# Changing a minibinder against restriction endonuclease subunit S

The target was restriction endonuclease subunit S from Gammaproteobacteria, possibly a single domain of it.

Target sequence: MQYVQTVTLKNICKLKTGDNLNKSEVFNSGAHPVYGGNGIIGYYGQSNRDGDSVIIGKVGMYCGNIHFSSKPYWLTSNAISLELTDSNAVFAPYLAHLLKSLDLNKLSTGTVQKFVSINQLYSLEISLPNYQKQVELSNWFDTLEENRVKIKQLLSNFSNELDSVTTSSIIEKALKNGVTL

Starting binder sequence: SRTEEKREALLRLVDDYFEAAERAMYQFLYDYREAASSDGDSDDLDDLEEEPRREIRELFEEMADEIIRIIRS

In silico complex, binder last:
Amino acid sequence: MQYVQTVTLKNICKLKTGDNLNKSEVFNSGAHPVYGGNGIIGYYGQSNRDGDSVIIGKVGMYCGNIHFSSKPYWLTSNAISLELTDSNAVFAPYLAHLLKSLDLNKLSTGTVQKFVSINQLYSLEISLPNYQKQVELSNWFDTLEENRVKIKQLLSNFSNELDSVTTSSIIEKALKNGVTL
Amino acid sequence: SRTEEKREALLRLVDDYFEAAERAMYQFLYDYREAASSDGDSDDLDDLEEEPRREIRELFEEMADEIIRIIRS
């Protein structure tokens, strides 16, 4: 029997905005990713967040979009970090997938400049299965993305030999035997 | 070149199929939330998972067949 609990975000997390960097401080590589309004915009030598965080776009066309960082990162003021208050009750990667499914852009206000507020986010009600189920569902969703990457890597090595029967048989075997759904 | 055109088509095909799988997965999460919030009967929630898992398997099988068809064309 699976237990499901309905909670608000306010009861399970802290939501905070970050701090801006000058354009000259954001590099093409570095120790820590920098998150803007929709994902990574570059890299920096310092972090202001520890990781295991859901990251929500705050301002712009992609406000409400969800990202996840397992490692330390720098959060700009164009995004909101979600840090769990009890990481034993809620699995952060599952929450990232769940929030993605809600299409948070529809919470945005403004006709020209869209944004999502912390107060709107705190009032969201979500339904959480038990922790083990959260992990199982999260693993299933992550496996889909892993399979997408593996298949694209396989096909990116495409050469003139992929036109041959032998090459197509190798690809067919890899697709049928090497990918777990 | 023809090889590069096939590669681009194959990569786009993969993205198209996995985007459809992602939509099925997110529809499941939406249905899961709706079922949980409207009723306390949690046993029906496990049954909701089987349909999207079956749909995603079928999408993968279709994709694999189409990849091979394009390679051999």

All structures and binding effects here were predicted by computation, and none was measured in an experiment.

## Glutamine in place of Ser37, tyrosine in place of Asp46

The binder's loop residue Ser37 grazed the target's Ser127, while Asp46, in the second helix, brushed Gln2 and Lys133. Predicted affinity was about the same, and the starting binder remained the working design. Tyr46 settled against the target's Gln2, but Gln37 made only glancing contacts, suggesting that these peripheral sites contributed little.

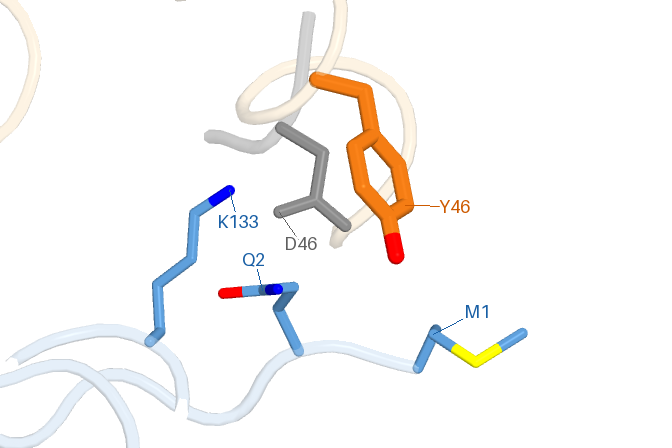
Tyrosine in place of Asp46 near the target's Met1, Gln2 and Lys133, with the old side chain gray, the new one orange and target residues blue. In every panel, a dashed line is a polar contact in that particular model; the text goes by what most predictions agree on, which may be fewer bonds.

## Serine in place of Leu29, glutamate in place of Arg33, tryptophan in place of Asp43, serine in place of Leu45

In the binder's first helix, Leu29 lay against the target's Tyr94, His97, Ser101 and Phe141, and Arg33 hydrogen-bonded to the Glu125 backbone. The binder's Asp43 and Leu45 skimmed the target's Met1 and rested on Val4, respectively.

The modelled interaction got weaker, and the mutant was dropped. The binder shifted, bringing Glu33 onto the target's Tyr3, Val4 and Pro129. Ser29 made only faint contact, and Trp43 and Ser45 held none. Losing two leucines probably cost hydrophobic packing.

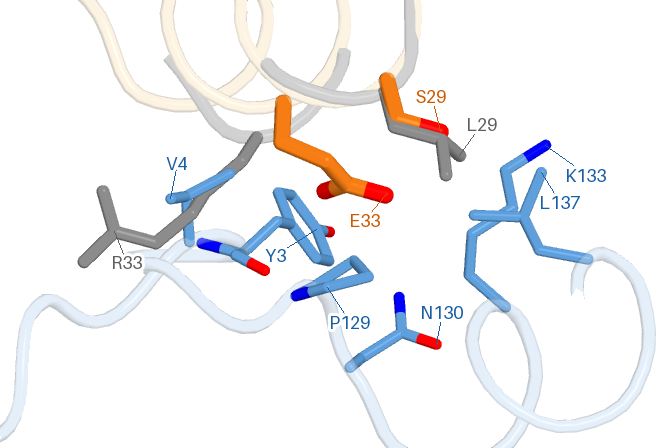
Glutamate in place of Arg33 and serine in place of Leu29 near the target's Tyr3, Val4, Pro129 and Leu137, with the old binder overlaid on the new pose.

## Tyrosine in place of Leu10, glutamine in place of Phe18 and Phe60, glutamate in place of Ile68

The binder's Leu10 touched the target's Leu155, and Phe18 spanned Leu144, Asn147, Arg148 and Ile151. From the second helix, Phe60 covered the target's Leu175, Val179 and Leu181, and Ile68 met Ile171 and Glu172.

This mutant came out behind in the prediction and was discarded. Tyr10 retained its target partner, but Gln18 kept only Arg148, Gln60 kept only Leu175, and Glu68 hydrogen-bonded to Ser168 instead. The polar side chains likely covered this largely hydrophobic surface poorly.

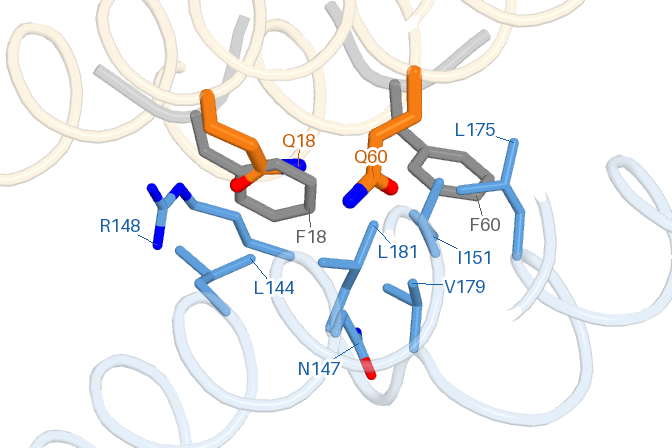
Glutamine in place of Phe18 and Phe60, with the target's Leu144, Arg148, Ile151, Leu175 and Val179.

## Arginine in place of Lys6, isoleucine in place of Phe28

The binder's Lys6 scarcely reached the target's Asp163, whereas Phe28 nestled against Leu137, Trp140 and Phe141. Binding was predicted to stay much the same, so neither change was kept. Arg6 only grazed the target's Phe158, and Ile28 still met Leu137 and Trp140. A smaller hydrophobic side chain apparently sufficed at 28.

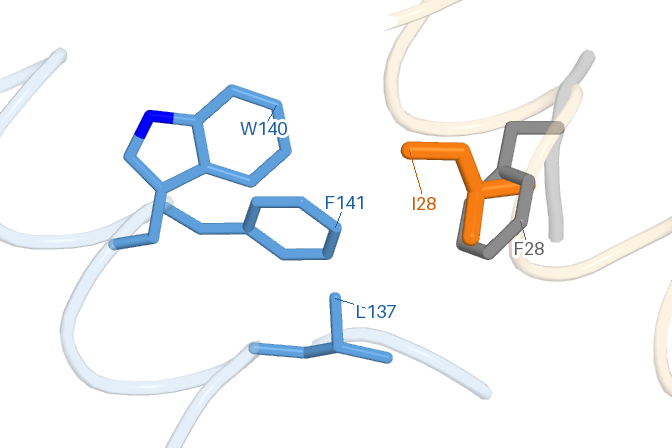
Isoleucine in place of Phe28 beside the target's Leu137, Trp140 and Phe141.

## Valine in place of Phe18, aspartate in place of Glu49, tyrosine in place of Arg53, phenylalanine in place of Ile68

The binder's Phe18 and Ile68 occupied their patches around the target's Ile151 and Ile171. Its Glu49 formed a salt bridge with the target's Lys133, and Arg53 leaned on Trp140.

Predicted affinity was far lower, and the working design stood. Asp49 preserved the bridge, but the binder moved, with Tyr53 now on the target's Val179 and Leu181 and Phe68 on Ser164. Val18 lost Asn147 and Ile151 on the target. As glutamine had also lost those contacts, position 18 may have needed bulk as well as hydrophobicity.

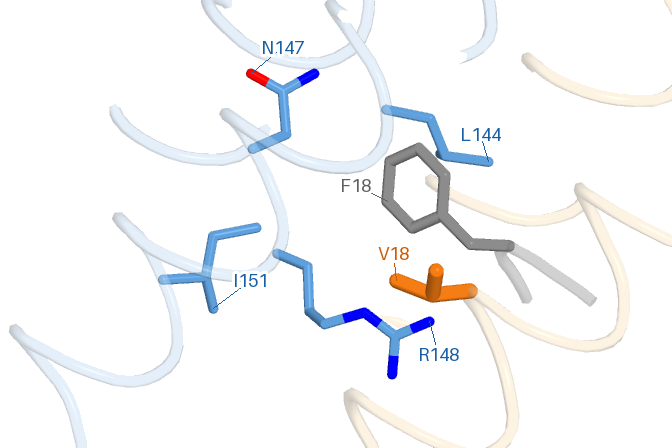
Valine in place of Phe18 with the target's Leu144, Asn147, Arg148 and Ile151.

## Leucine in place of Tyr32, phenylalanine in place of Ala64

The binder's Tyr32, in the first helix, hydrogen-bonded to the target's Gln2 and rested on Pro129. Its Ala64, in the second, touched only Leu175.

The pair was predicted to improve binding, and this mutant became the working design. Leu32 lay on the target's Val4, while Phe64 reached Ile151 and Ile171 as well as Leu175. The ring plausibly filled hydrophobic space that alanine's methyl group had left open, though neither change was tested alone.

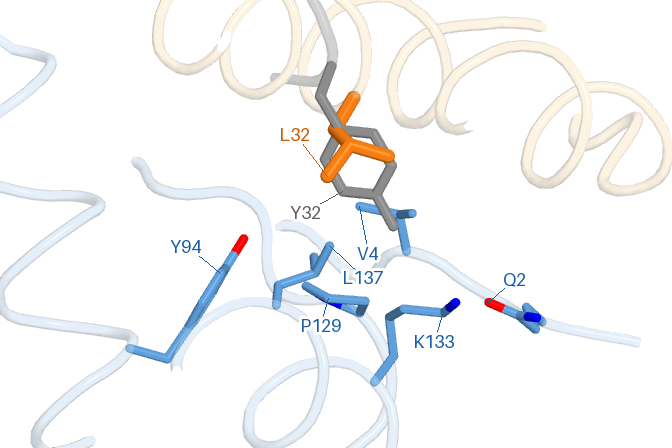
Leucine in place of Tyr32 near the target's Gln2, Val4 and Pro129.

## Tyrosine in place of Glu22, alanine in place of Pro52

The binder's Glu22 had no lasting partner, and Pro52 sat against the target's Trp140. The modelled interaction was essentially unchanged, and the mutant was set aside. Tyr22 lay along the target's Leu144 and Arg148 and hydrogen-bonded to Glu145, while Ala52 nearly lost Trp140. Gain and loss may have cancelled.

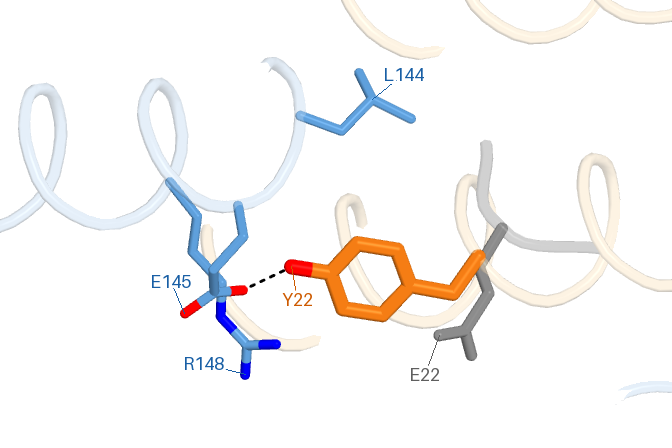
Tyrosine in place of Glu22 beside the target's Leu144, Glu145 and Arg148.

## Histidine in place of Leu10, asparagine in place of Asp15 and Asp46, phenylalanine in place of Met63

The binder's Leu10 rested on the target's Leu155, and Asp15 formed salt bridges with both Arg148 and Lys152. The binder's Asp46 had no stable contact, and its Met63 just reached the target's Ile151.

The mutant came out far behind in the prediction and was abandoned. His10 still met the target's Leu155, and Asn46 and Phe63 made only slight contacts. Asn15 was left with a hydrogen bond to the target's Lys152. Removing the charge that paired with two basic residues was a likely cause, perhaps compounded by the more polar residue at 10.

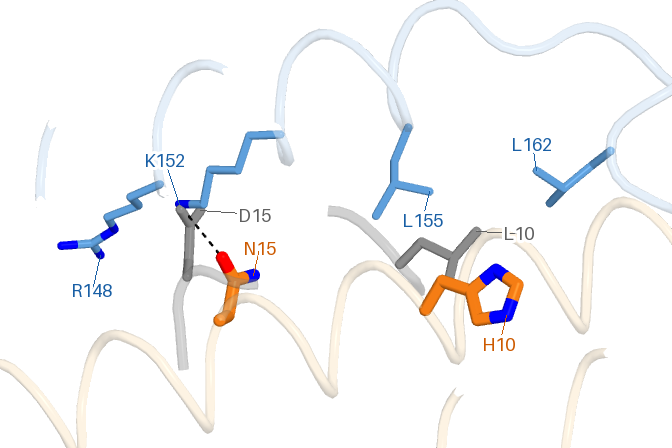
Asparagine in place of Asp15 and histidine in place of Leu10, with the target's Arg148, Lys152 and Leu155.

## Aspartate in place of Glu19, phenylalanine in place of Met25, glutamine in place of Ala36, arginine in place of Asp65

The binder's Glu19 only brushed the target's Arg148 in this design, and Met25 lay on Phe141 and Leu144. Its loop residue Ala36 touched the target's Val4, and Asp65 grazed Leu175.

The modelled interaction got stronger, and all four changes entered the working design. Phe25 fitted among the target's His97, Leu137, Trp140 and Phe141, while Asp19 and the unchanged Glu22 both formed salt bridges with Arg148. Gln36 and Arg65 made little or no contact. Aromatic packing and better charge pairing were therefore the likelier contributors, though their shares could not be separated.

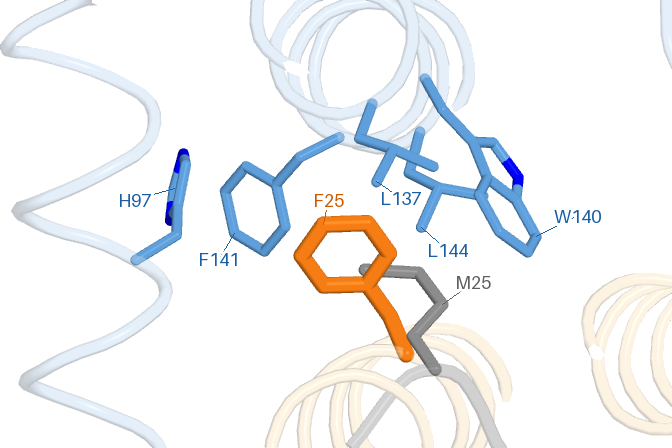
Phenylalanine in place of Met25 among the target's His97, Leu137, Trp140 and Phe141.

## Asparagine in place of Arg33, alanine in place of Gly40

The binder's Arg33 now only skimmed the target's Leu102 and Ser127, and Gly40, in the loop, had no steady partner. Predicted affinity held level, so the working design stayed. Asn33 met the target's Leu98 and Leu102 and hydrogen-bonded to the Ser127 backbone, while Ala40 grazed Val4. The contacts did not explain the lack of a gain.

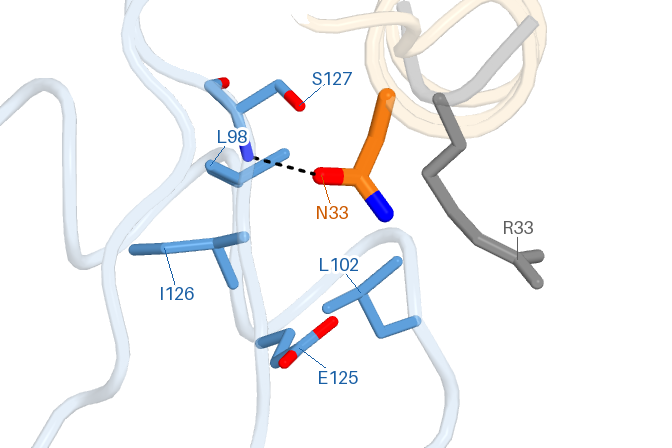
Asparagine in place of Arg33 near the target's Leu98, Leu102 and Ser127.

## Glutamate in place of Phe18, asparagine in place of Glu22, leucine in place of Phe25 and Ile71

The binder's Phe18 and Phe25 filled their patches around the target's Ile151 and Trp140. Its Glu22 touched the target's Phe141 and paired with Arg148, and Ile71 met Phe158, Ser164 and Thr167.

These changes were predicted to impair binding and were not kept. Glu18 formed a salt bridge with the target's Arg148 but gave up the hydrophobic partners and sat near the like-charged Glu145. The binder's Asp15 and Asp19 lost their Arg148 bridges, and Asn22 lost contact. Leu25 no longer reached the target's His97 or Leu137, whereas Leu71 kept its neighbours. One new bridge apparently could not offset the lost packing and charge pairs.

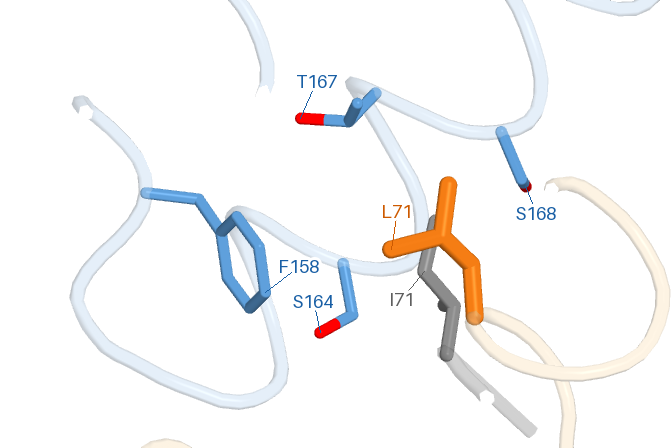
Leucine in place of Ile71 with the target's Phe158, Ser164, Thr167 and Ser168.

## Histidine in place of Arg33, aspartate in place of Ser42, glutamate in place of Leu45, valine in place of Ile56

The binder's Arg33 lightly touched the target's Leu102 and Ser127, and Ser42 brushed Tyr3. Its Leu45 lay on the target's Pro129 and Lys133, and Ile56 on Trp140.

The prediction put this mutant about level with the working design, which was retained. His33 made much the same contacts as asparagine had, adding the target's Ile126. Asp42 lost contact, Glu45 moved to the target's Met1, and Val56 stayed on Trp140. This end of the interface seemed fairly tolerant.

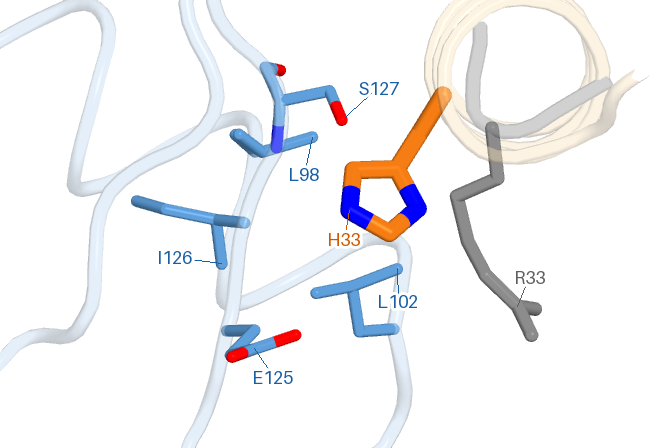
Histidine in place of Arg33 near the target's Leu98, Leu102, Ile126 and Ser127.

## Lysine in place of Arg7, arginine in place of Gln36

The binder's Arg7 rested on the target's Ser156, and Gln36 lacked a regular partner. Predicted affinity hardly moved, and neither change was carried forward. Lys7 hydrogen-bonded to the backbone of the target's Ser156 and Phe158, while Arg36 stayed free. Either long, basic side chain appeared to serve at 7.

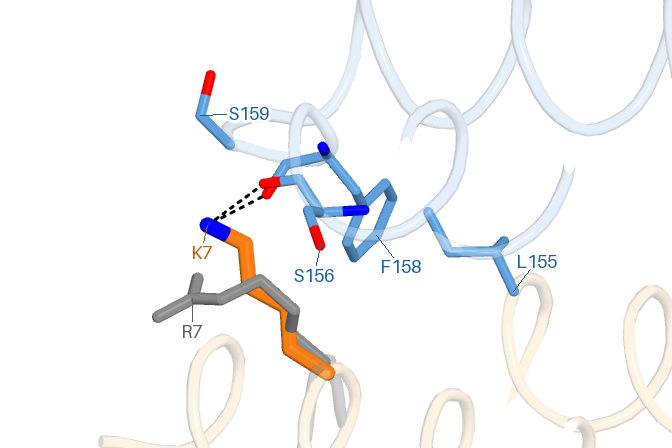
Lysine in place of Arg7 beside the target's Ser156, Phe158 and Ser159.

## Serine in place of Ala21, glutamate in place of Ser42

The binder's Ala21 and Ser42 made glancing contact with the target's Leu144 and Tyr3, respectively. The modelled interaction remained about as strong, leaving the working design in place. Ser21 still grazed the target's Leu144, and Glu42, like aspartate earlier, found no partner. There was probably little to lose at either site.

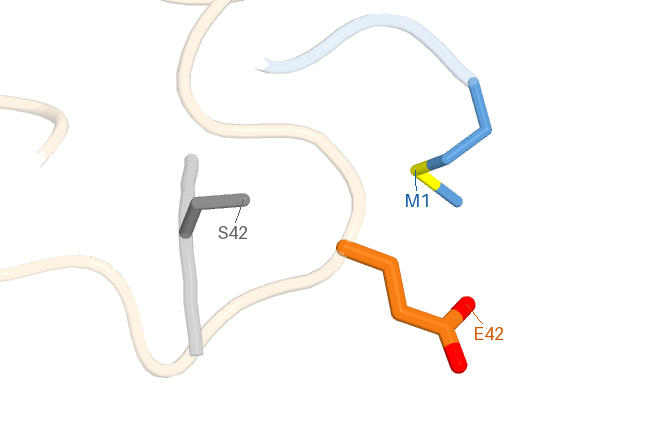
Glutamate in place of Ser42 with the target's Met1, the old binder overlaid on the new pose.

## Proline in place of Leu10, histidine in place of Leu29, tryptophan in place of Pro52, tyrosine in place of Arg72

The binder's Leu10 met the target's Leu155, and Leu29 sat among Tyr94, His97 and Leu98. Its Pro52 touched the target's Trp140, and Arg72 formed a salt bridge with Glu172.

The modelled interaction got much weaker, and the mutant was discarded. In a shifted pose, His29 hydrogen-bonded to the target's Tyr94 and Trp52 added Leu137, but Pro10 almost left Leu155 and Tyr72 lost the bridge. Proline, which lacks a backbone amide hydrogen, may also have distorted the first helix.

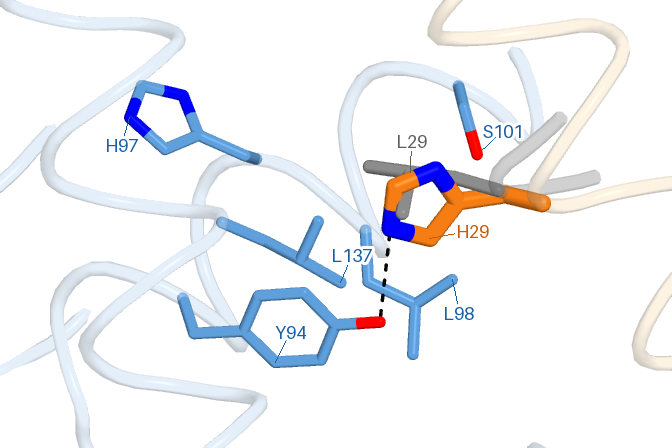
Histidine in place of Leu29 among the target's Tyr94, His97 and Leu98.

## Tyrosine in place of Leu29, isoleucine in place of Asp46, phenylalanine in place of Glu49, valine in place of Ile71

The binder's Leu29 occupied its site by the target's Tyr94, His97 and Leu98. Its Asp46 and Glu49 both paired with the target's Lys133, and Ile71 lay on Phe158, Ser164 and Thr167.

Predicted affinity was much lower, so the working design stood. Tyr29 kept its target neighbours and added Ser101, and Phe49 lay on Gln2, Pro129, Lys133 and Leu137. However, Ile46 lost contact, both Lys133 bridges vanished, and Val71 made only faint contacts. Lost charge pairing and looser packing at 71 probably outweighed the new aromatic contacts.

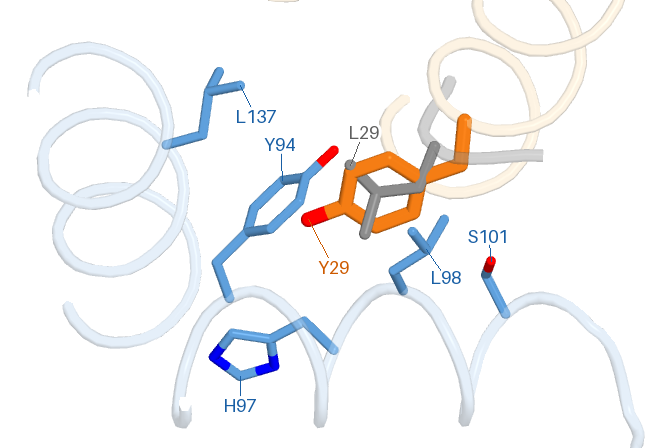
Tyrosine in place of Leu29 with the target's Tyr94, His97, Leu98 and Ser101.

## What the target wanted from a binder

The best design carried leucine in place of Tyr32, phenylalanine in place of Ala64 and Met25, aspartate in place of Glu19, glutamine in place of Ala36 and arginine in place of Asp65. It came out ahead of the starting binder in the prediction, with a confidently modelled interface.

Final binder sequence: SRTEEKREALLRLVDDYFDAAERAFYQFLYDLREAQSSDGDSDDLDDLEEEPRREIRELFEEMFREIIRIIRS

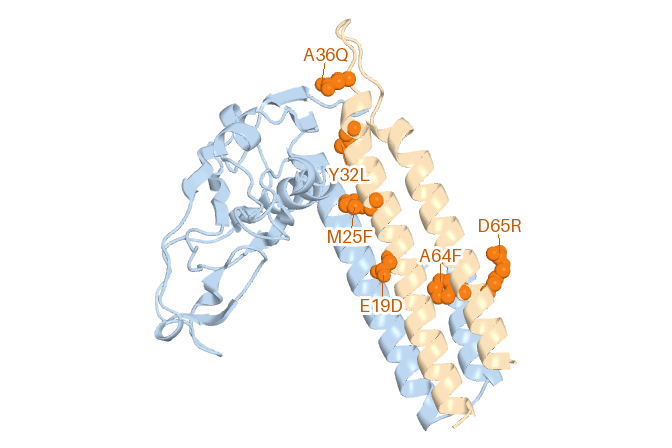
The final complex, with the target pale blue, the binder pale orange and side chains differing from the start as orange spheres.

The predictions favored large hydrophobic side chains against the target's helices: the binder's Phe18 by the target's Leu144 and Ile151, Phe25 by Trp140 and Phe141, Phe60 by Leu144 and Val179, and Phe64 by Ile171 and Leu175. Leucine at binder positions 10 and 29 and isoleucine at 68 and 71 extended this packing. Charge pairing was favored too, with acids at binder positions 15, 19 and 22 facing the target's Arg148 and Lys152, acids at 46 and 49 facing Lys133, and arginine at 72 facing Glu172.

The predictions argued against smaller or polar residues at 18, replacing the leucines at 10 and 29, removing the charge at 15, and stripping both acids from beside the target's Lys133. Extra contacts at 33 or changes in the binder's loop brought no evident gain. Because every mutant combined changes, these preferences remained inferences about individual positions.